Student: How can a small helical binder grip a site that mixes exposed hydrophobic side chains with charged ones? The target is a chalcone isomerase domain-containing protein from Xanthomonadales.

Target: MFLTRGLALWLLLVSFGAQAANIAGHEFAERINVPGVGSNLRLSGAATLDRNFVPFYAAALYLPASVRSLDQLQSGLSPYRVTLVWQIPELDDEHVDDYWRKAFAEAAGPARLSRIKANVERFVDVFGAARHGQVVLFDYIPDAGMRIFVDDKPAGQLAGVEFNTVLLSIWLGDKAPRDFRTALTAGLSPN

Starting binder: QKREWSEEVQEMFEKILKRMRKRAEKNGDPASLERYQRIRDRYDEAKENNDASLSDFLWEILFA

Folding the sequences together gives this model.
Amino acid sequence: MFLTRGLALWLLLVSFGAQAANIAGHEFAERINVPGVGSNLRLSGAATLDRNFVPFYAAALYLPASVRSLDQLQSGLSPYRVTLVWQIPELDDEHVDDYWRKAFAEAAGPARLSRIKANVERFVDVFGAARHGQVVLFDYIPDAGMRIFVDDKPAGQLAGVEFNTVLLSIWLGDKAPRDFRTALTAGLSPN
Amino acid sequence: QKREWSEEVQEMFEKILKRMRKRAEKNGDPASLERYQRIRDRYDEAKENNDASLSDFLWEILFA
Repeated sequence: MFLTRGLALWLLLVSFGAQAANIAGHEFAERINVPGVGSNLRLSGAATLDRNFVPFYAAALYLPASVRSLDQLQSGLSPYRVTLVWQIPELDDEHVDDYWRKAFAEAAGPARLSRIKANVERFVDVFGAARHGQVVLFDYIPDAGMRIFVDDKPAGQLAGVEFNTVLLSIWLGDKAPRDFRTALTAGLSPN
Repeated sequence: QKREWSEEVQEMFEKILKRMRKRAEKNGDPASLERYQRIRDRYDEAKENNDASLSDFLWEILFA
């Protein structure tokens, strides 16, 4: 009887010792190491993006200890990771490309879109078809740009501060759903 | 060749369509109800005939 209670308590302590956010069946670890971005990056937050009731993708934002405010994150001078996990059953290559083009157009507006158009086309060329559970890693490294992996394979790298500022604003800018950007930035101060 | 949608995919679509119907009924305007009915009819046809690309249909819903 006493030994059985000890085992139950031990299992509860082990369960509470592993911290992660579970969103859409994916576990986002509380701490990760990302070469070139930082060690012991913290999970700022994670959320599912839905559109017209379709689960589209989940995303998580990982930050080094030095990045504490939204202003720092949006400066283009701070490293970070965005982890994106496709939730939609499948999208063909042309639909993935068209989604990103629509997202950049909405986030940038016409003047910025015109200036970054070549990078937007290089960006969409990184991706093929999407499927449920496919993981995309967006590693921003100041001075080097956005390093992209698809299912742990290098997929591309895109330089340019203005381009990468617009890319981040797809998730965190004024055109992003409020609940989604609020959840992703939960680990940041508003300034 | 046509591909049958899995039970899990069909259950996902029925849940999505149920939510779309409820929103259209809450809004009450003819355009919302008509848009819902077009999507519902398109889904029923695609399921019965197994002839629609899953990607094409999901894209239609996303931007309906």

Tutor: It must cover the greasy parts without stranding charges. The structures and outcomes here are all predicted, not measured.

Student: In the first trial, should R19L, I61N, L62M and A64N go forward to affinity maturation?

Tutor: No; they seem to undermine predicted binding severely. In the parent sequence, helix 1's Arg19 touches target Phe53, while residues 61, 62 and 64, at the end of helix 3, hydrogen-bond through backbone to target Asn52. The variant has no reliable pose to examine.

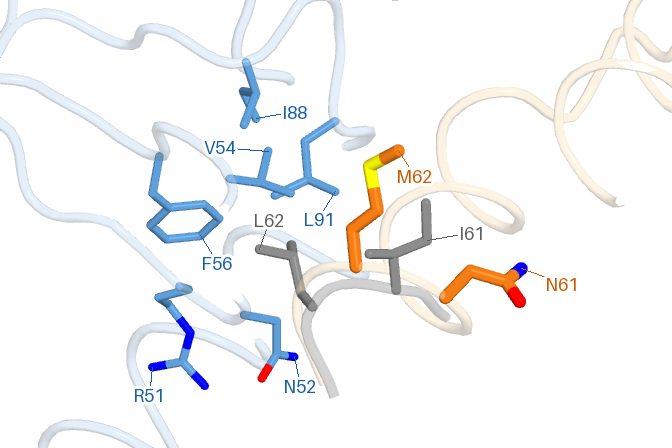
L62M and I61N near target Asn52, Val54 and Phe56, with old side chains gray, new ones orange and target residues blue. The close-ups each come from a single predicted structure, whose polar contacts are dashed; only those that persist from model to model count as bonds in the text.

Student: Are L54K, W59L, I61H and A64Y deleterious?

Tutor: Yes, strongly, and the prediction finds no convincing placement. Helix 3's Trp59 normally lies against target His95, Asp98, Tyr99 and Lys102. Leucine may cover too little, but the other changes cloud that inference.

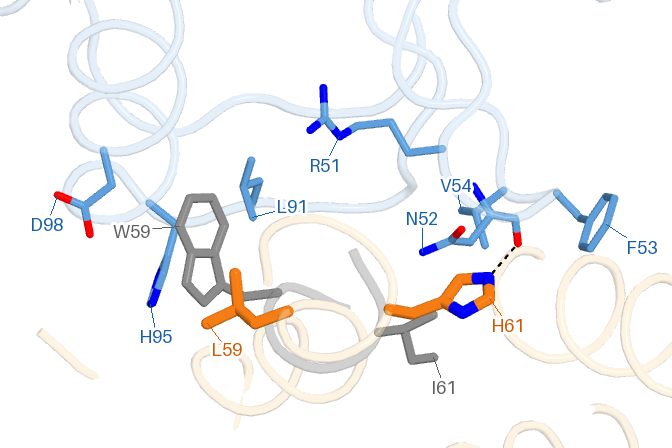
I61H and W59L near target Val54 and His95.

Student: Does L54Y bring stronger binding?

Tutor: No, predicted binding weakens. This helix 3 position still touches target Glu90 and adds a hydrogen bond to it, but binder Ile16 and Arg19 lose target Phe53, and binder Ile61 loses target Val54. The lost packing may outweigh the bond.

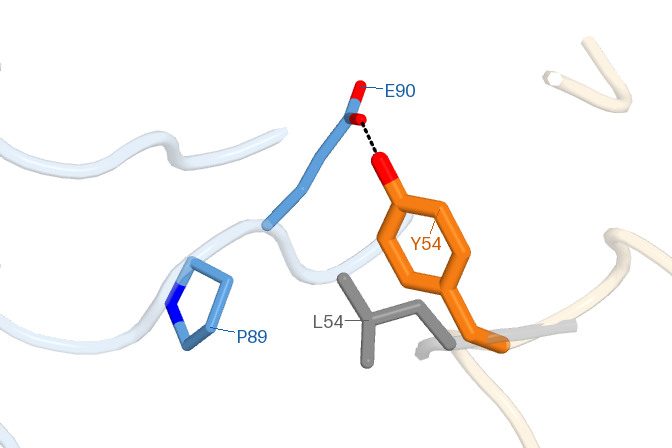
L54Y beside target Pro89 and Glu90.

Student: How does I61K fare against the parent sequence?

Tutor: Far worse in the prediction, with no dependable pose. Binder Ile61 rests on target Val54, a hydrophobic neighbour that probably suits a charged lysine poorly.

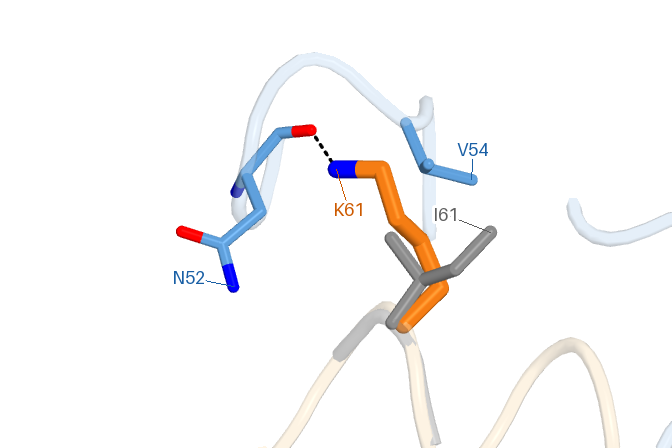
I61K beside target Asn52 and Val54.

Student: Should L62A go forward?

Tutor: Yes; it seems to boost predicted binding and gives the new parent sequence. Alanine still touches target Arg51, Val54 and Phe56, though leucine's Ile88 contact and the backbone hydrogen bonds drop out. Contacts don't explain the gain; perhaps a smaller residue seats the helix more easily.

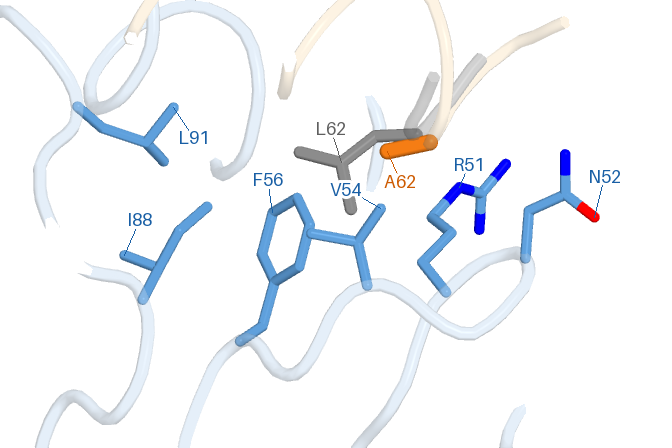
L62A among target Arg51, Val54, Phe56 and Ile88.

Student: Are I16M, R19Y, W59Q and A62W harmful?

Tutor: Yes, predicted to be very harmful, leaving no credible pose. Helix 1's Ile16 normally meets target Phe53 and Val54. Altering it, removing the ring at binder position 59 or crowding position 62 could each contribute.

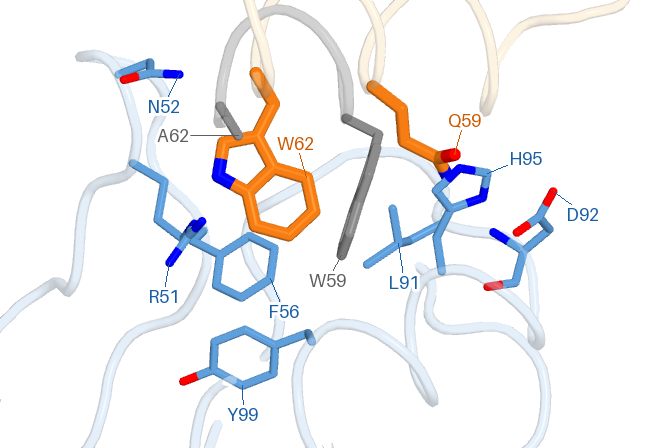
A62W and W59Q near target Arg51, Phe56 and Tyr99.

Student: Do E4K, M12F, S55I and W59F strengthen binding?

Tutor: Yes, stronger binding is predicted, and all join the parent sequence. Helix 1's Phe12 extends methionine's contact with target Pro89 to Pro55 and Ile88. Binder Phe59 gives up target Lys102 but gains Phe56 and Leu91. Helix 3's Ile55 trades serine's hydrogen bonds for packing on target His95, while binder Lys4, in a loop, makes no lasting contact. Broader hydrophobic coverage plausibly helps, though no change is isolated.

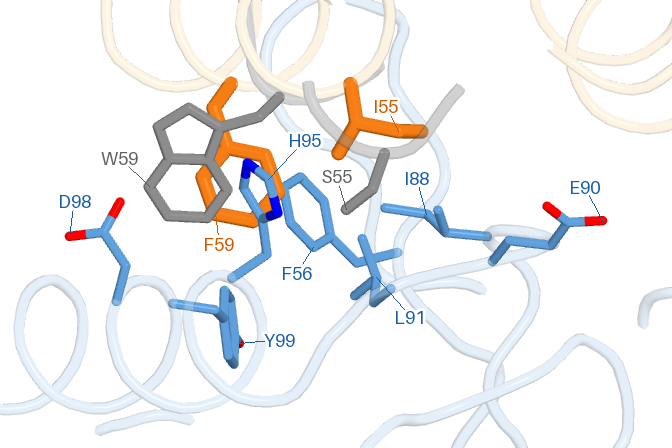
W59F and S55I near target Phe56, Leu91 and His95.

Student: How does the variant with E8A, K26E, R38K and K47I fare?

Tutor: Better in the prediction, so it becomes the parent sequence. Helix 1's Ala8 keeps touching target Pro89 without placing a negative charge near target Glu90. Relieved repulsion is a reasonable guess, but the other changes, in helices 1 and 2 without steady target contacts, could also matter.

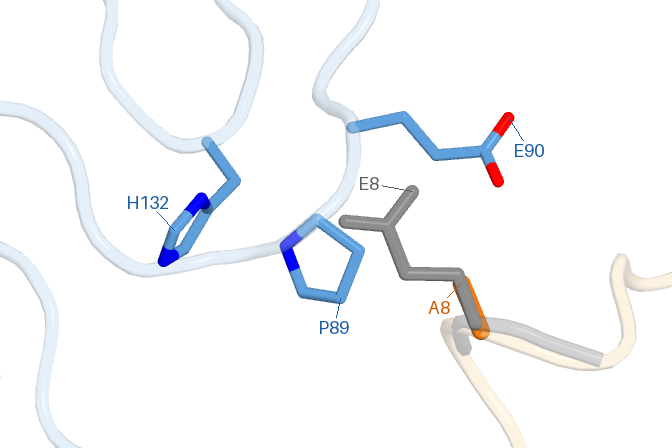
E8A beside target Pro89 and Glu90.

Student: Should S6G, R19S, A62G and F63A be kept?

Tutor: No; predicted binding falls sharply and the binder shifts. Its loop residue Ser6 had hydrogen-bonded to target Glu90, and its Arg19 to target Phe53's backbone; both bonds vanish. Binder Gly62 only grazes the target, and Ala63 loses phenylalanine's contacts with target Arg51, Phe56, Tyr99 and Lys102.

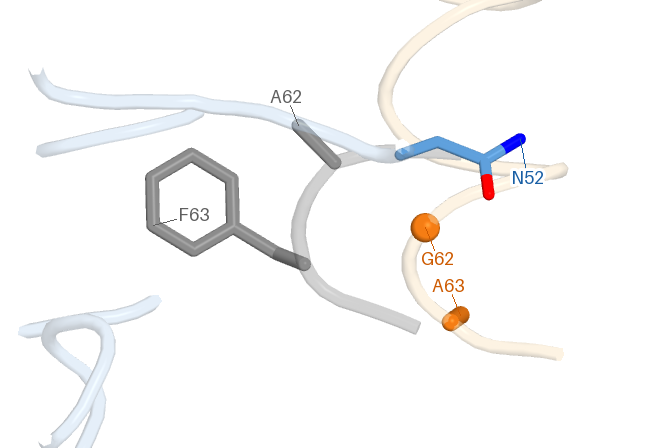
A62G and F63A near target Asn52, with the old binder laid onto the new pose.

Student: Are A8V, F12E, R19L and R23V deleterious?

Tutor: Yes, heavily so in the prediction, and the pose moves. Binder Glu12 scarcely reaches target Pro55, and the other changed helix 1 positions let go of target Pro89 and Phe53. A carboxylate is probably a poor cover for this hydrophobic patch.

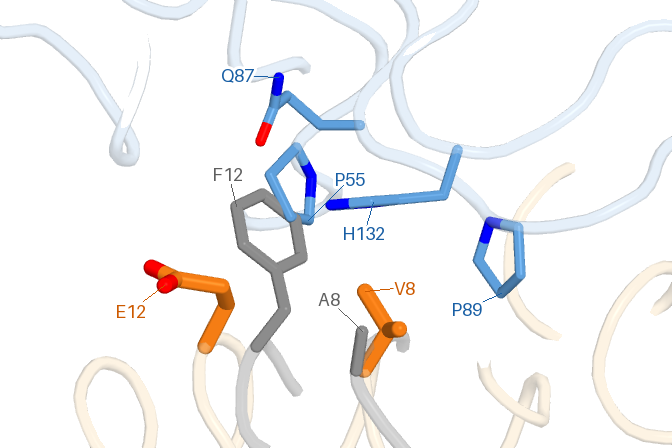
F12E and A8V near target Pro55 and Pro89, with the old binder laid onto the new pose.

Student: Does F63Y improve binding?

Tutor: No; predicted binding about matches the parent sequence, which stays. At helix 3's end, tyrosine keeps target Arg51 and Lys102 but loses Phe56 and Tyr99. Gains elsewhere, including a salt bridge from binder Arg19 to target Asp50, may compensate.

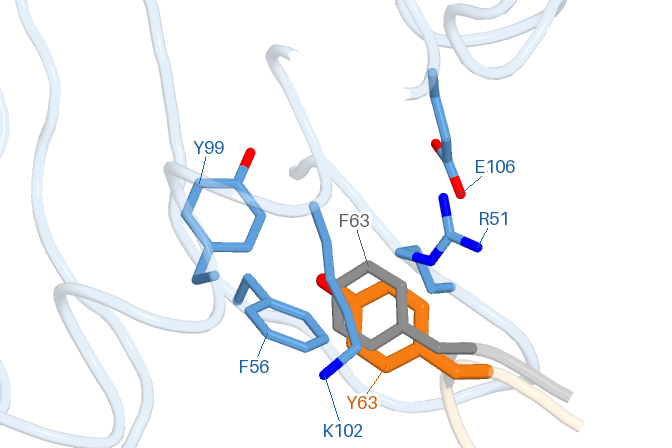
F63Y among target Arg51, Phe56, Tyr99 and Lys102.

Student: How do A8V, R19L, D56L and A64T fare?

Tutor: Much worse, by prediction. Binder Leu19 and helix 3's Leu56 replace hydrogen bonds to target Phe53 and His95 with packing. Binder Val8 only brushes target Pro89, Thr64 remains marginal, and Ser6 loses its bond to target Glu90. Extra hydrophobicity apparently fails to repay those losses.

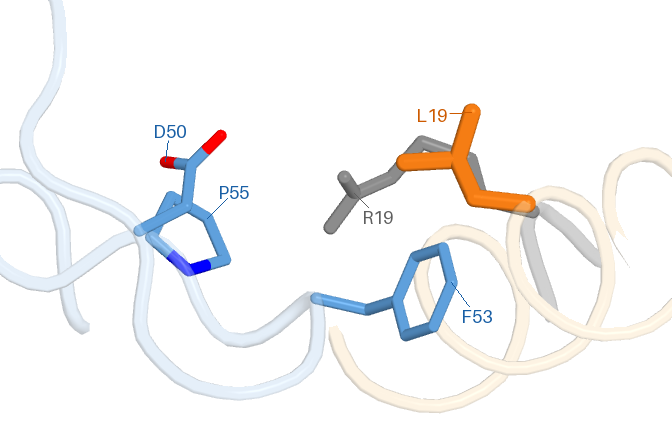
R19L near target Asp50, Phe53 and Pro55.

Student: Should S32L go forward?

Tutor: It is optional; predicted binding seems unaffected, and the parent sequence keeps serine. Leucine gives helix 2 a new contact with target Phe53, perhaps redundant because helix 1 already covers that ring.

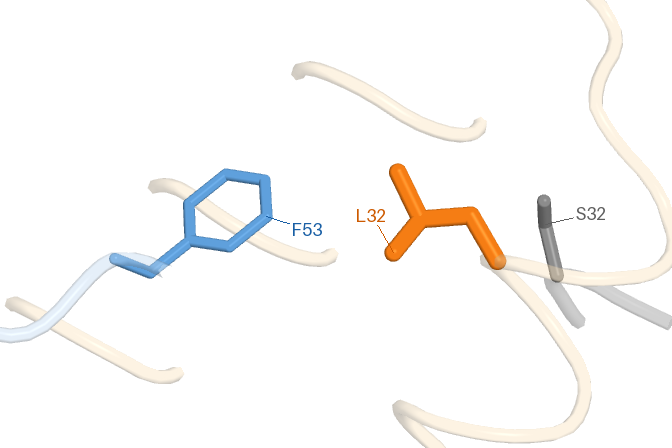
S32L beside target Phe53.

Student: Do A8I, I16E, I55L and A62D hurt binding?

Tutor: Yes, drastically in the prediction, with no trustworthy pose. Binder positions 16 and 62 both pack on target Val54 in the parent sequence, so acids there may be costly to bury. The effects of the two hydrophobic changes cannot be separated out.

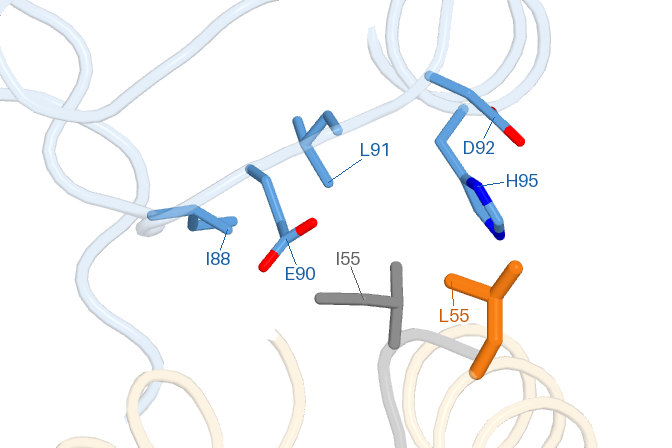
I55L near target Leu91 and His95, with the variant laid onto the earlier design's pose.

Student: Do R19N, I55L, F59T and A62Y give stronger binding?

Tutor: No, predicted binding weakens greatly and the binder repositions. Its Tyr62 reaches target Ile88 and hydrogen-bonds to target Pro55's backbone. However, binder Asn19 and Leu55 disengage, and Thr59 merely skims target His95, abandoning the patch that phenylalanine covered.

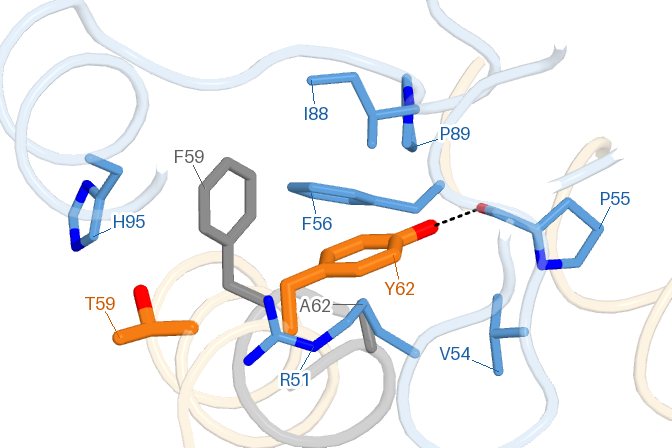
A62Y and F59T near target Phe56, Ile88 and His95, with the old binder laid onto the new pose.

Student: How does E7K fare?

Tutor: About equally in the prediction, so the parent sequence stands. Neither side chain at this helix 1 position steadily touches the target, which may explain why reversing the charge matters little.

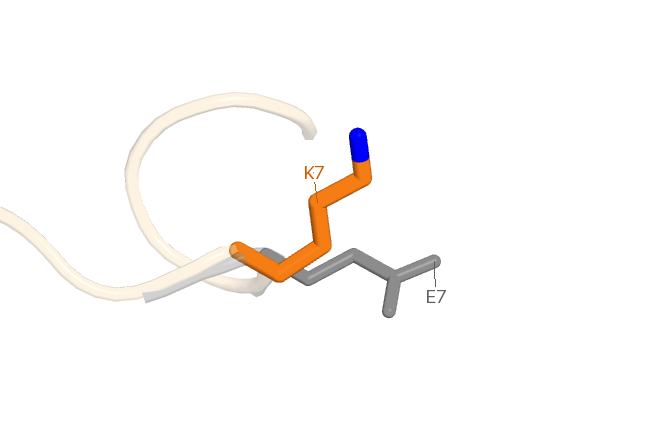
E7K, with no target residue close enough to be drawn.

Student: Should I16S, R19Y, D56E and F59Y be carried on?

Tutor: No; they seem to undermine predicted binding badly, and no pose is reliable. Serine shrinks binder Ile16's hydrophobic contact surface, tyrosine adds a hydroxyl to the packed ring at 59, and the hydrogen-bonding residues 19 and 56 both change. Any could be responsible.

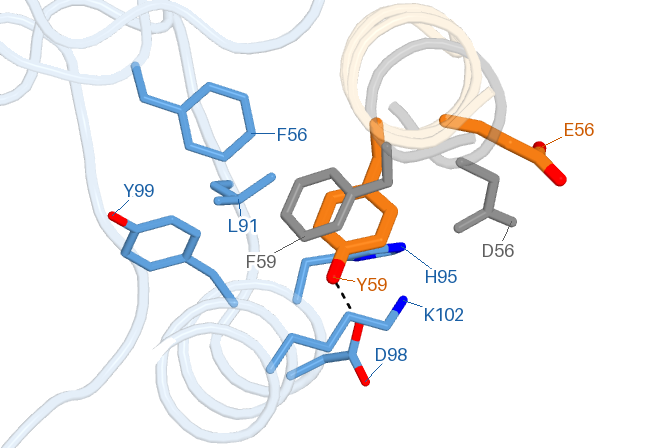
F59Y and D56E near target Phe56, His95 and Tyr99.

Student: Which design is best overall?

Tutor: The one combining E4K, E8A, M12F, K26E, R38K, K47I, S55I, W59F and L62A. It has a confidently modelled interface and far better predicted binding than the start.

Final binder: QKRKWSEAVQEFFEKILKRMRKRAEENGDPASLERYQKIRDRYDEAIENNDASLIDFLFEIAFA

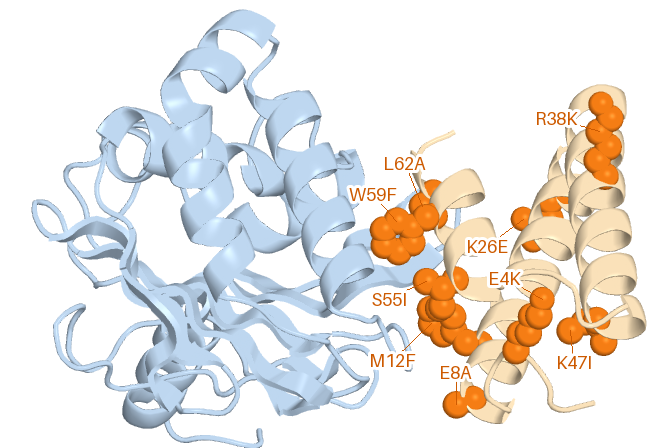
The final complex, with target pale blue, binder pale orange and side chains that differ from the start as orange spheres.

Student: What does this target want from a binder?

Tutor: The predictions favor hydrophobic coverage from two helices. On helix 1, Phe12 and Ile16 span target Phe53, Val54, Pro55, Ile88 and Pro89, with small, neutral Ala8 near target Glu90. On helix 3, Ile55 and Phe59 cover target Leu91 and His95, Ile61 and compact Ala62 meet target Val54, and position 63 accepts either phenylalanine or tyrosine. Hydrogen bonds from binder Ser6, Arg19, Asp56 and the backbone at 61 and 62 complete the fit.

They disfavor lysine at binder position 61 and tyrosine at 54. Less certainly, since these changes come in groups, avoid acids at 12, 16 and 62, bulky rings at 62, losing the ring at 59 or 63, and replacing Arg19.